# Minibinder edits against a Balneolaceae DUF5063 domain-containing protein

Target sequence: MLIPFMNIQTEINNFLDLVLERDSKLEKLSDLISALDKLAISTHQIEFEFDDKDYLDNSTFEYSEIRKKVENRFPDLGLYNIVRDVCDKVGDTQICTGDAIDDITDITLDLLNIRWRFENTSTNDALWNYELLFRTHWGRHLRNLQLYLHDLYL

Starting binder sequence: TVEEIEEELEKLAEKMPDDEDKRELGERMLKVIRDYKKRYEDMPDEEKVKMYQKVLKEFKKRLKR

Structure prediction before any mutation:
């Protein structure tokens, strides 16, 4: 099967640029939807050899600073209903409150740390972390956010 | 050992019942460890220990957020 290689670093950089660097632009919401789809697709391209080196964790990114930028960039996004547990125990869960600004902020923070690894550790280490954090953290934020944006915009 | 790290992750996840984000993080970290056990069963034990130590380090870092 010859699916064109999705460049993970390109999609990370595109998302981070959209959220943190681009000037105020029209069509921000459709660009966000597209960037989220491309991030999700790129996770299918993850391949690495485990890098067993022990790297110092030099994360310097602050939630409150990033959240403020996200609020300014996407002021119309807000809170929404989500299901606490998505599992086969139908009816045995609670409604929780999702926060689209938090979703974008959490994804952004994880991707900033992953980009730092691409630049400062190794490609294999960064790809391992991208997969790990997709499975454990930013992936659920992405899927909840995608559903919210679908209902809001589409 | 691999089992010792898995036990530590389980204990950490079980002690986080009040914070929903941390509860979900713990549950998902355990699923990753179980998947890694299957996925990398042929990896040398020394390397597996290093991999699981990196997972544990990431988990502990996020528990402090």
């Amino acid at each position: 099967m010859l699916i064109p290689f999705m460049n993970i670093q390109t999609e990370i950089n595109n998302f981070l640029d959209l959220v943190l660097e681009r000037d105020s632009k029209l069509e921000k919401l459709s660009d966000l939807i597209s960037a989220l789809d491309k991030l999700a697709i790129s996770t299918h391209q993850i391949e690495f050899e485990f890098d067993d080196k022990d790297y110092l964790d030099n994360s310097t990114f602050e939630y409150s600073e990033i959240r403020k930028k996200v609020e300014n960039r996407f002021p119309d996004l807000g809170l929404y209903n989500i299901v606490r547990d998505v599992c086969d125990k139908v009816g045995d869960t609670q409604i929780c409150t999702g926060d689209a600004i938090d979703d974008i902020t959490d994804i952004t923070l994880d991707l900033l740390n992953i980009r730092w690894r691409f630049e400062n550790t190794s490609t294999n280490d960064a790809l391992w972390n991208y997969e790990l954090l997709f499975r454990t953290h930013w992936g659920r934020h992405l899927r909840n956010l995608q559903l919210y944006l679908h209902d809001l915009y589409l | 050992t691999v089992e010792e790290i898995e036990e530590e992750l389980e204990k950490l996840a079980e002690k986080m019942p009040d914070d929903e984000d941390k509860r979900e993080l713990g549950e998902r970290m355990l699923k990753v460890i179980r998947d890694y056990k299957k996925r990398y069963e042929d990896m040398p034990d020394e390397e597996k220990v290093k991999m699981y130590q990196k997972v544990l380090k990431e988990f502990k870092k996020r528990l402090k957020r």

All structures and binding effects described here came from computation, not measurement.

## Trial 1: methionine 51 to phenylalanine, arginine 62 to glutamate, arginine 65 to lysine

For these edits, the model expected binding to hold, and the starting binder remained the parent sequence. In helix 3, Phe51 rested against target Phe50 as methionine had. Glu62 lost the salt bridge to target Asp110 and the hydrogen bond to target His137, but the terminal Lys65 took over Asp110, which may have compensated.

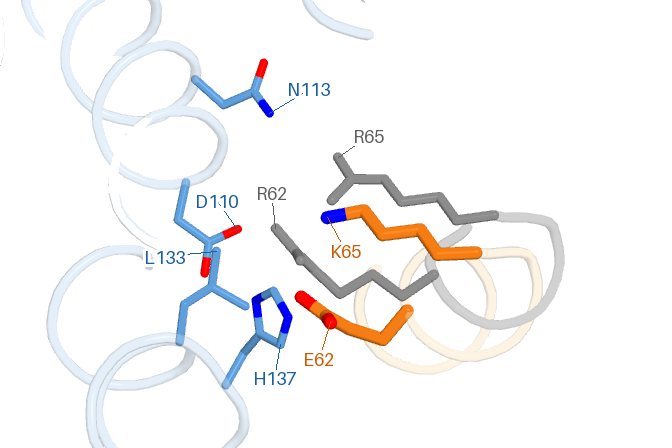
Arginine 62 to glutamate and arginine 65 to lysine near target Asp110 and His137, with old side chains gray, new ones orange and target residues blue. These views use one predicted model apiece and draw its polar contacts as dashes; the text follows the consensus of the predictions, so the two can differ.

## Trial 2: methionine 29 to threonine, glutamate 58 to tyrosine

Relative to the parent sequence, this pair seemed to leave predicted complex formation unaffected and was not kept. The shorter Thr29, in helix 2, only grazed target Thr136. Tyr58, in helix 3, retained target Leu132 but gave up target Leu133 and the salt bridge to target Arg117. New packing by binder Arg28 and Met51 may have offset these losses.

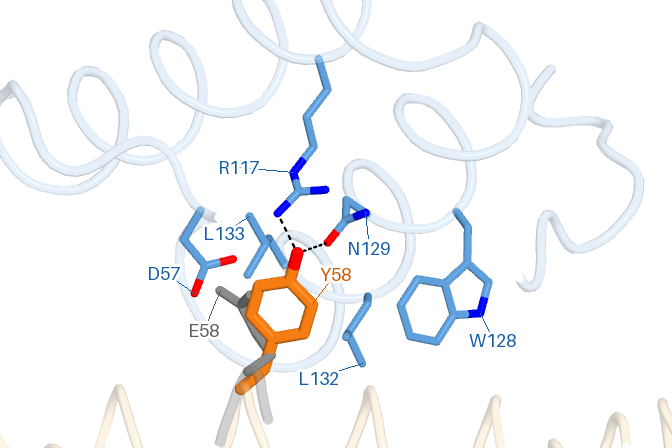
Glutamate 58 to tyrosine, with target Arg117, Leu132 and Leu133.

## Trial 3: arginine 23 to asparagine, lysine 50 to phenylalanine

The predicted effect on binding was detrimental, so both edits were dropped. Arg23 in helix 2 and Lys50 in helix 3 had paired with target Asp85 and Asp52, respectively. Neither uncharged replacement found a steady partner, and the binder shifted, plausibly for want of those salt bridges.

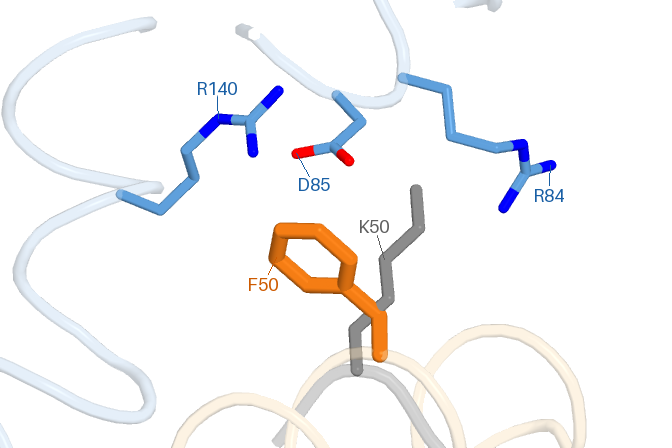
Lysine 50 to phenylalanine, with the old binder overlaid on the new pose and target Arg84, Asp85 and Arg140 drawn.

## Trial 4: glutamate 20 to valine, tyrosine 36 to arginine, lysine 61 to serine

The model expected binding to fall sharply, and the parent sequence stayed. In helix 2, Val20 still touched target Arg84 but could not pair with its charge, while Arg36 traded a hydrogen bond to target Trp128 for a salt bridge to target Glu131. Ser61, in helix 3, lost target Asp57. The new charge pair apparently did not repay these losses.

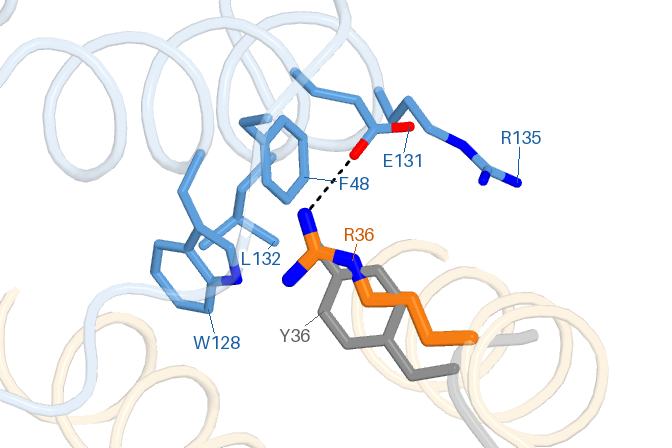
Tyrosine 36 to arginine, with target Trp128 and Glu131.

## Trial 5: glutamate 20 to lysine, lysine 50 to tyrosine

Compared with the parent sequence, these edits seemed to disfavor the modelled complex and were discarded. Lys20 lost contact with target Arg84, as might follow from like charges repelling. The binder docked differently, with Tyr50 hydrogen-bonded to target Arg140 and the salt bridge to target Asp52 gone.

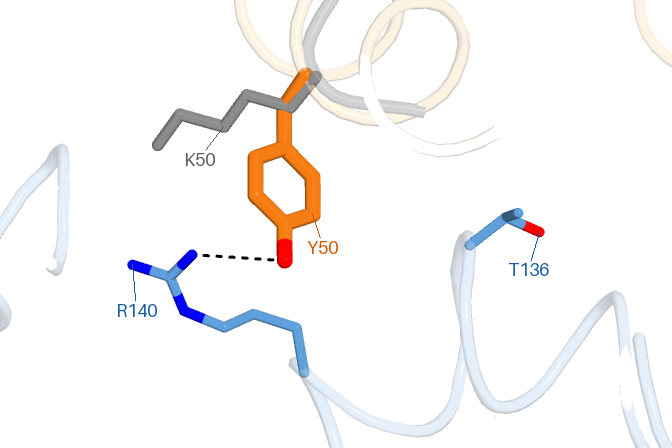
Lysine 50 to tyrosine, with the old binder overlaid on the new pose and target Thr136 and Arg140 drawn.

## Trial 6: methionine 29 to glutamate, methionine 51 to glutamate, glutamate 58 to lysine

The computed effect on binding was strongly detrimental, and none was kept. The model could not place the binder reliably. The methionines had lain against target Thr136 and Phe50, where burying a charge is probably costly, and Lys58 reversed the charge that had paired with target Arg117.

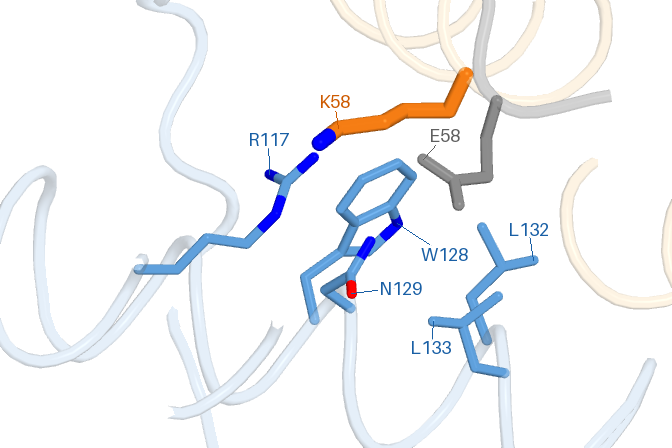
Glutamate 58 to lysine, overlaid on the earlier pose, with target Arg117, Leu132 and Leu133.

## Trial 7: glutamate 8 to lysine, leucine 25 to isoleucine, arginine 28 to asparagine

For this set, the model expected binding to rise, and the variant became the parent sequence. Position 8, in helix 1, had no steady target contact before or after. In helix 2, Ile25 packed against target His137, where leucine had met target Thr136. Asn28 kept its contact with Thr136 while removing a positive charge beside target Arg140. Less repulsion and altered packing may both have helped.

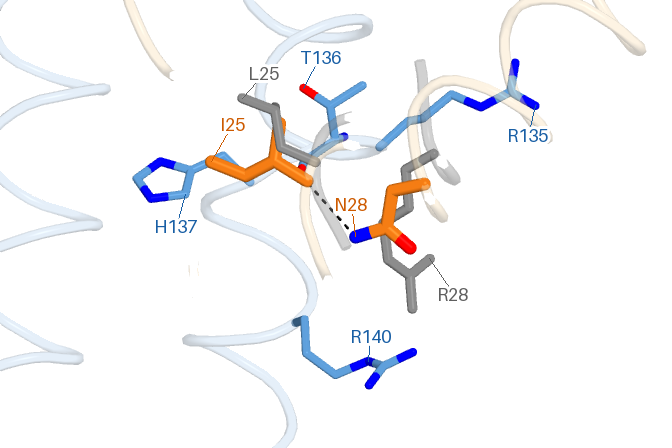
Arginine 28 to asparagine and leucine 25 to isoleucine, with target Thr136, His137 and Arg140.

## Trial 8: valine 55 to alanine, arginine 62 to lysine

Relative to the parent sequence, these helix 3 edits seemed to favor predicted complex formation, and both were carried forward. Ala55 still met target Trp128. Lys62 preserved the salt bridge to target Asp110 and leaned on target His137 instead of Leu133. Binder Asp21 gained a hydrogen bond to target His141, and binder Arg65 reached target Tyr63. The smaller side chains may have let the helices settle more snugly.

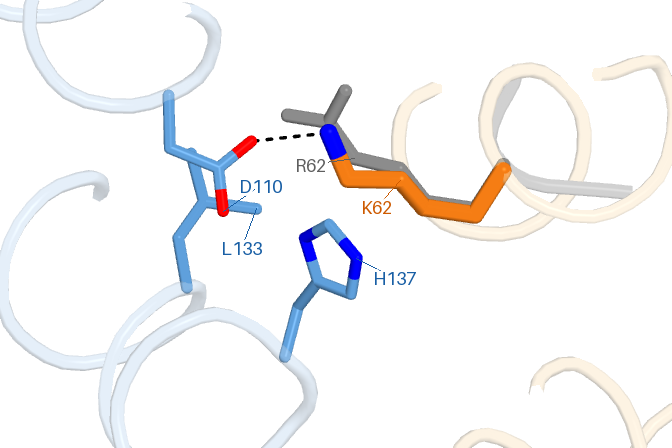
Arginine 62 to lysine, with target Asp110, Leu133 and His137.

## Trial 9: methionine 43 to leucine, glutamate 47 to tyrosine, lysine 54 to arginine

The predicted effect on binding was very detrimental, and the set was dropped. Leu43, in the loop before helix 3, and Tyr47, within that helix, both lost contact with target Phe50, the tyrosine lying against target Asp52 instead. Arg54 kept lysine's contacts and added a backbone hydrogen bond to Asp52. Weaker packing around Phe50 was a possible cause.

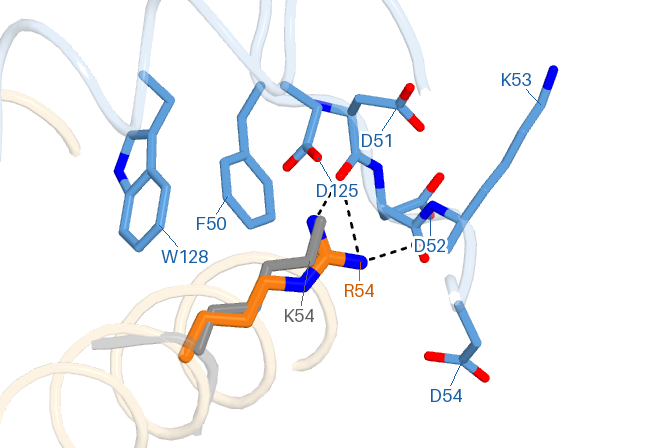
Lysine 54 to arginine, with target Phe50, Asp52, Asp125 and Trp128.

## Trial 10: glutamate 20 to aspartate, glutamate 24 to glutamine, methionine 51 to phenylalanine

The model expected binding to fall steeply, so the parent sequence was retained. Asp20 kept the salt bridge to target Arg84 but lost the packing. Gln24, also in helix 2, reduced a salt bridge with target Arg140 to a hydrogen bond. Phe51 kept methionine's partners, but binder Tyr36 and Ala55 lost their packing against target Trp128. Since Phe51 had been tolerated in trial 1, its bulk alone was an uncertain explanation.

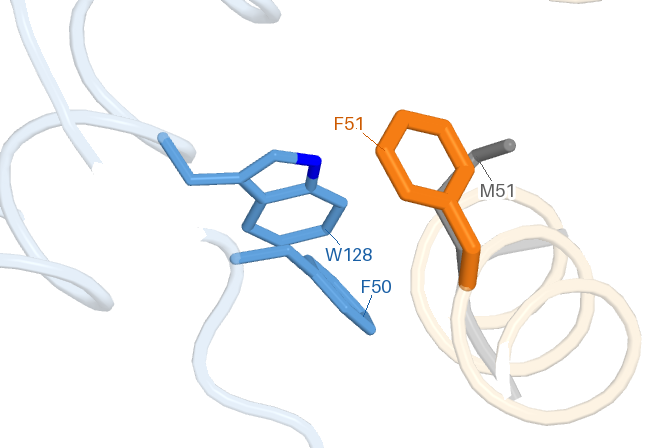
Methionine 51 to phenylalanine, with target Phe50 and Trp128.

## Trial 11: aspartate 35 to serine, lysine 50 to phenylalanine, lysine 61 to glutamate

Against the parent sequence, these edits seemed to strongly disfavor the modelled complex and were not adopted. Ser35, in helix 2, offered target Arg135 only a hydrogen bond in place of a salt bridge. Phe50 lay along the target loop from Phe50 to Asp54 but could not pair with its Asp52, and Glu61 lost target Asp57. The added aromatic packing apparently could not replace the charge pairs.

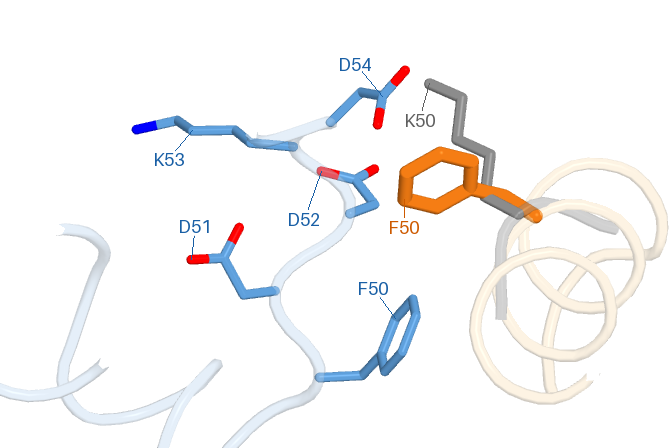
Lysine 50 to phenylalanine, with target Phe50, Asp52, Lys53 and Asp54.

## Trial 12: arginine 23 to tyrosine, glutamate 58 to phenylalanine, arginine 65 to lysine

The computed effect on binding was highly detrimental, and the parent sequence stood. Tyr23 gained a hydrogen bond to target Asp85. Phe58 covered target Leu132 and Leu133 but lost the salt bridge to target Arg117, while Lys65 let go of target Tyr63 and Asp106. These losses may have added up, although similar edits at 58 and 65 had been tolerated in separate earlier trials.

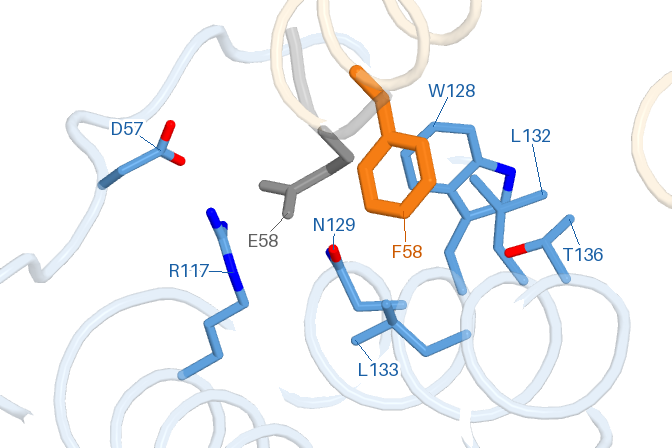
Glutamate 58 to phenylalanine, with target Arg117, Leu132 and Leu133.

## Trial 13: asparagine 28 to aspartate, glutamate 58 to serine, lysine 61 to phenylalanine

For these edits, the model expected binding to fall, and they were discarded. Asp28 left target Thr136 for a salt bridge with target Arg140. Ser58 and Phe61 gave up salt bridges to target Arg117 and Asp57, respectively, and binder Glu20 lost its bridge to target Arg84. Together, the losses probably outweighed the gain.

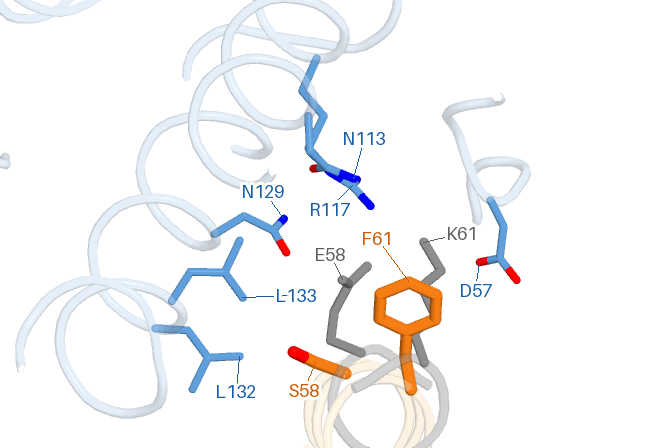
Glutamate 58 to serine and lysine 61 to phenylalanine, with target Asp57, Arg117 and Leu132.

## Trial 14: asparagine 28 to glutamine, lysine 54 to isoleucine

Relative to the parent sequence, the pair seemed to heavily disfavor predicted complex formation and was dropped. No dependable docking emerged. Gln28 modestly lengthened a side chain that had touched target Thr136. Ile54 was the likelier cause: lysine had lain against target Phe50 and Trp128 while bonding to target Asp125 and the backbone of target Asp51 and Lys53, polar bonds that isoleucine's side chain cannot make.

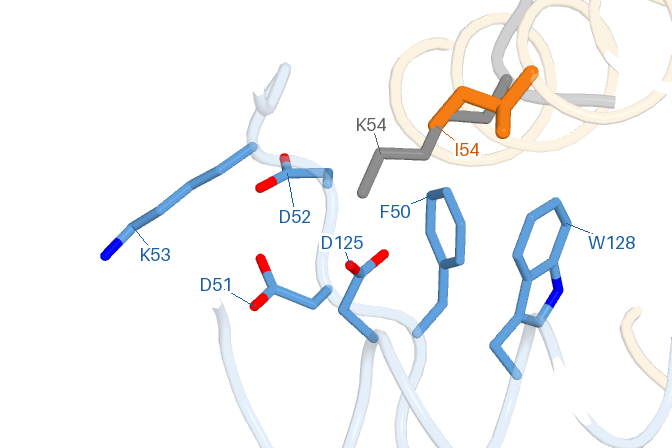
Lysine 54 to isoleucine, with target Phe50, Asp51, Lys53, Asp125 and Trp128.

## Trial 15: alanine 55 to glycine, glutamate 58 to methionine, arginine 65 to phenylalanine

The predicted effect on binding was detrimental, leaving the parent sequence in place. Gly55 hardly reached target Trp128 and may also have loosened helix 3. Met58 packed against target Leu132 and Leu133 but could not pair with target Arg117, and Phe65 lost target Tyr63 and Asp106.

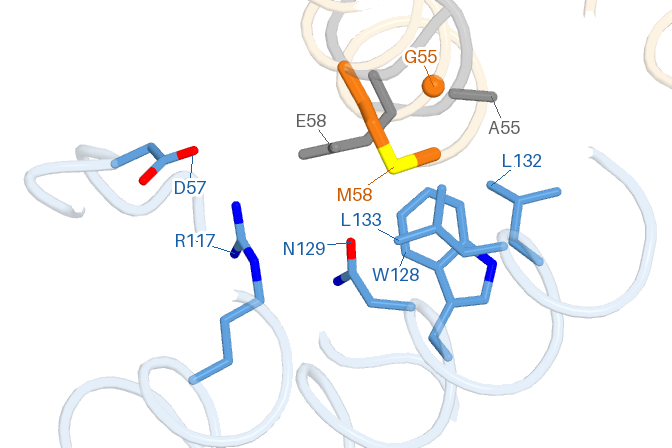
Glutamate 58 to methionine and alanine 55 to glycine, with target Arg117, Trp128 and Leu132.

## Trial 16: isoleucine 25 to lysine, methionine 51 to tyrosine

The model expected binding to fall sharply, and neither edit was kept. The binder's placement became uncertain. Lys25 put a charge where isoleucine had packed against target His137, and Tyr51 put a rigid ring and hydroxyl where flexible methionine had met target Phe50 and Trp128. Either could have disrupted the fit.

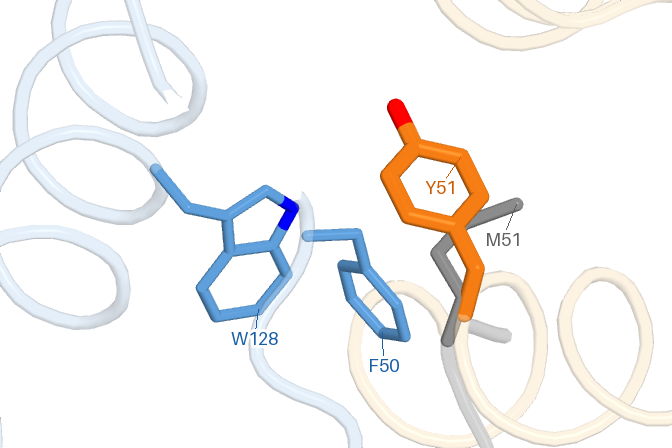
Methionine 51 to tyrosine, with target Phe50 and Trp128.

## Trial 17: glutamate 47 to lysine, lysine 54 to arginine

Compared with the parent sequence, this pair seemed to leave the modelled complex about as favorable and was not adopted. Lys47 kept target Phe50 and removed a negative charge near target Asp52. Arg54 again preserved lysine's contacts and bonded to the Asp52 backbone, though binder Lys50 lost its salt bridge there. This suggested that the drop in trial 9 owed more to Leu43 or Tyr47 than to Arg54.

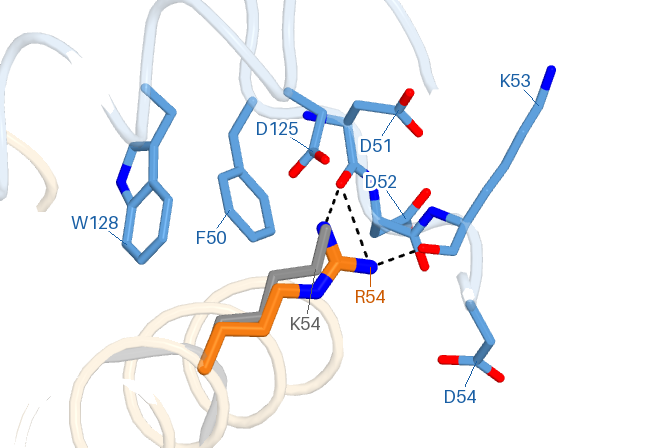
Lysine 54 to arginine, with target Phe50, Asp52, Asp125 and Trp128.

## Trial 18: aspartate 21 to glycine, lysine 62 to leucine

The computed effect on binding was neutral, so the parent sequence stayed. Gly21, in helix 2, gave up a hydrogen bond to target His141 but removed a like charge near target Asp106. Leu62 packed against target Leu133 and His137, while binder Arg65 took over the salt bridge to target Asp110, probably compensating as Lys65 had in trial 1.

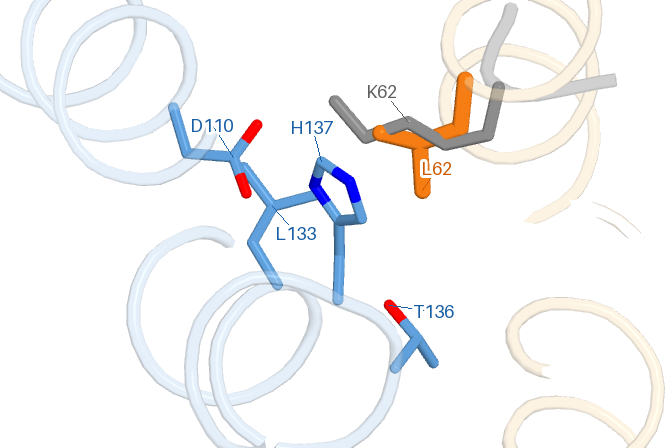
Lysine 62 to leucine, with target Asp110, Leu133 and His137.

## Trial 19: isoleucine 25 to lysine, arginine 39 to phenylalanine, lysine 57 to arginine

For this set, the model expected binding to fall steeply, and it was dropped. No reliable arrangement of the complex was found. Phe39 removed helix 2's salt bridge to target Glu131, while Arg57 conservatively replaced a helix 3 residue that had only brushed the target. Lys25, shared with trial 16, was a suspect, though it was never tested alone.

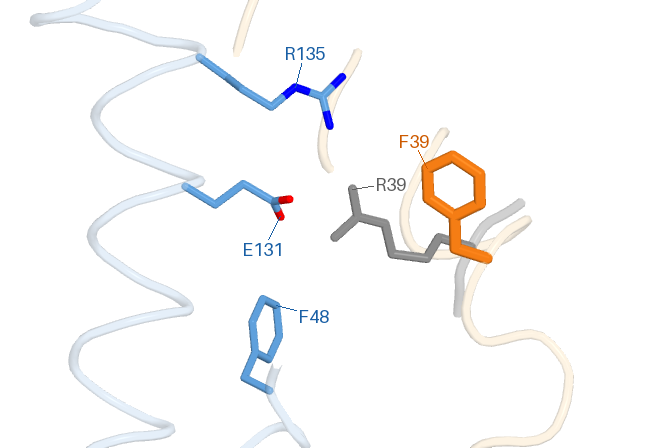
Arginine 39 to phenylalanine, overlaid on the earlier pose, with target Phe48, Glu131 and Arg135.

## The best design

The trial 8 design ranked best overall, with a confidently modelled interface and predicted binding far better than the starting binder's. It carried glutamate 8 to lysine, leucine 25 to isoleucine, arginine 28 to asparagine, valine 55 to alanine and arginine 62 to lysine.

Final sequence: TVEEIEEKLEKLAEKMPDDEDKREIGENMLKVIRDYKKRYEDMPDEEKVKMYQKALKEFKKKLKR

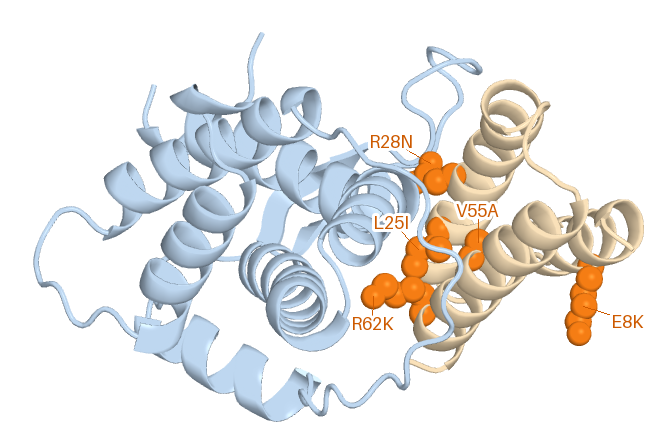
The final complex, with the target pale blue, the binder pale orange and side chains that differ from the start as orange spheres.

## What the target wanted from a binder

Because edits were always combined, preferences at single positions remained inferences. The predictions favored hydrophobic packing from helices 2 and 3: binder Tyr36, Met43, Met51 and a small Ala55 around target Phe50 and Trp128, and binder Ile25 against target His137. Neutral Asn28 suited target Thr136 and its positive neighbor Arg140. Binder position 54 appeared to need a long positive side chain, lysine or arginine, to reach target Asp125 and the nearby loop backbone.

Around this core, the predictions favored complementary charges. Binder Glu20, Glu24, Asp35 and Glu58 paired with target Arg84, Arg140, Arg135 and Arg117, respectively, although tyrosine at 58 was tolerated once. Binder Arg39, Lys50 and Lys61 paired with target Glu131, Asp52 and Asp57, and target Asp110 could be served from binder position 62 or 65.

The predictions argued against charges at binder packing positions 25, 29 and 51, isoleucine at 54, aromatic rings at 50, and giving up several salt bridges at once for hydrophobic contact.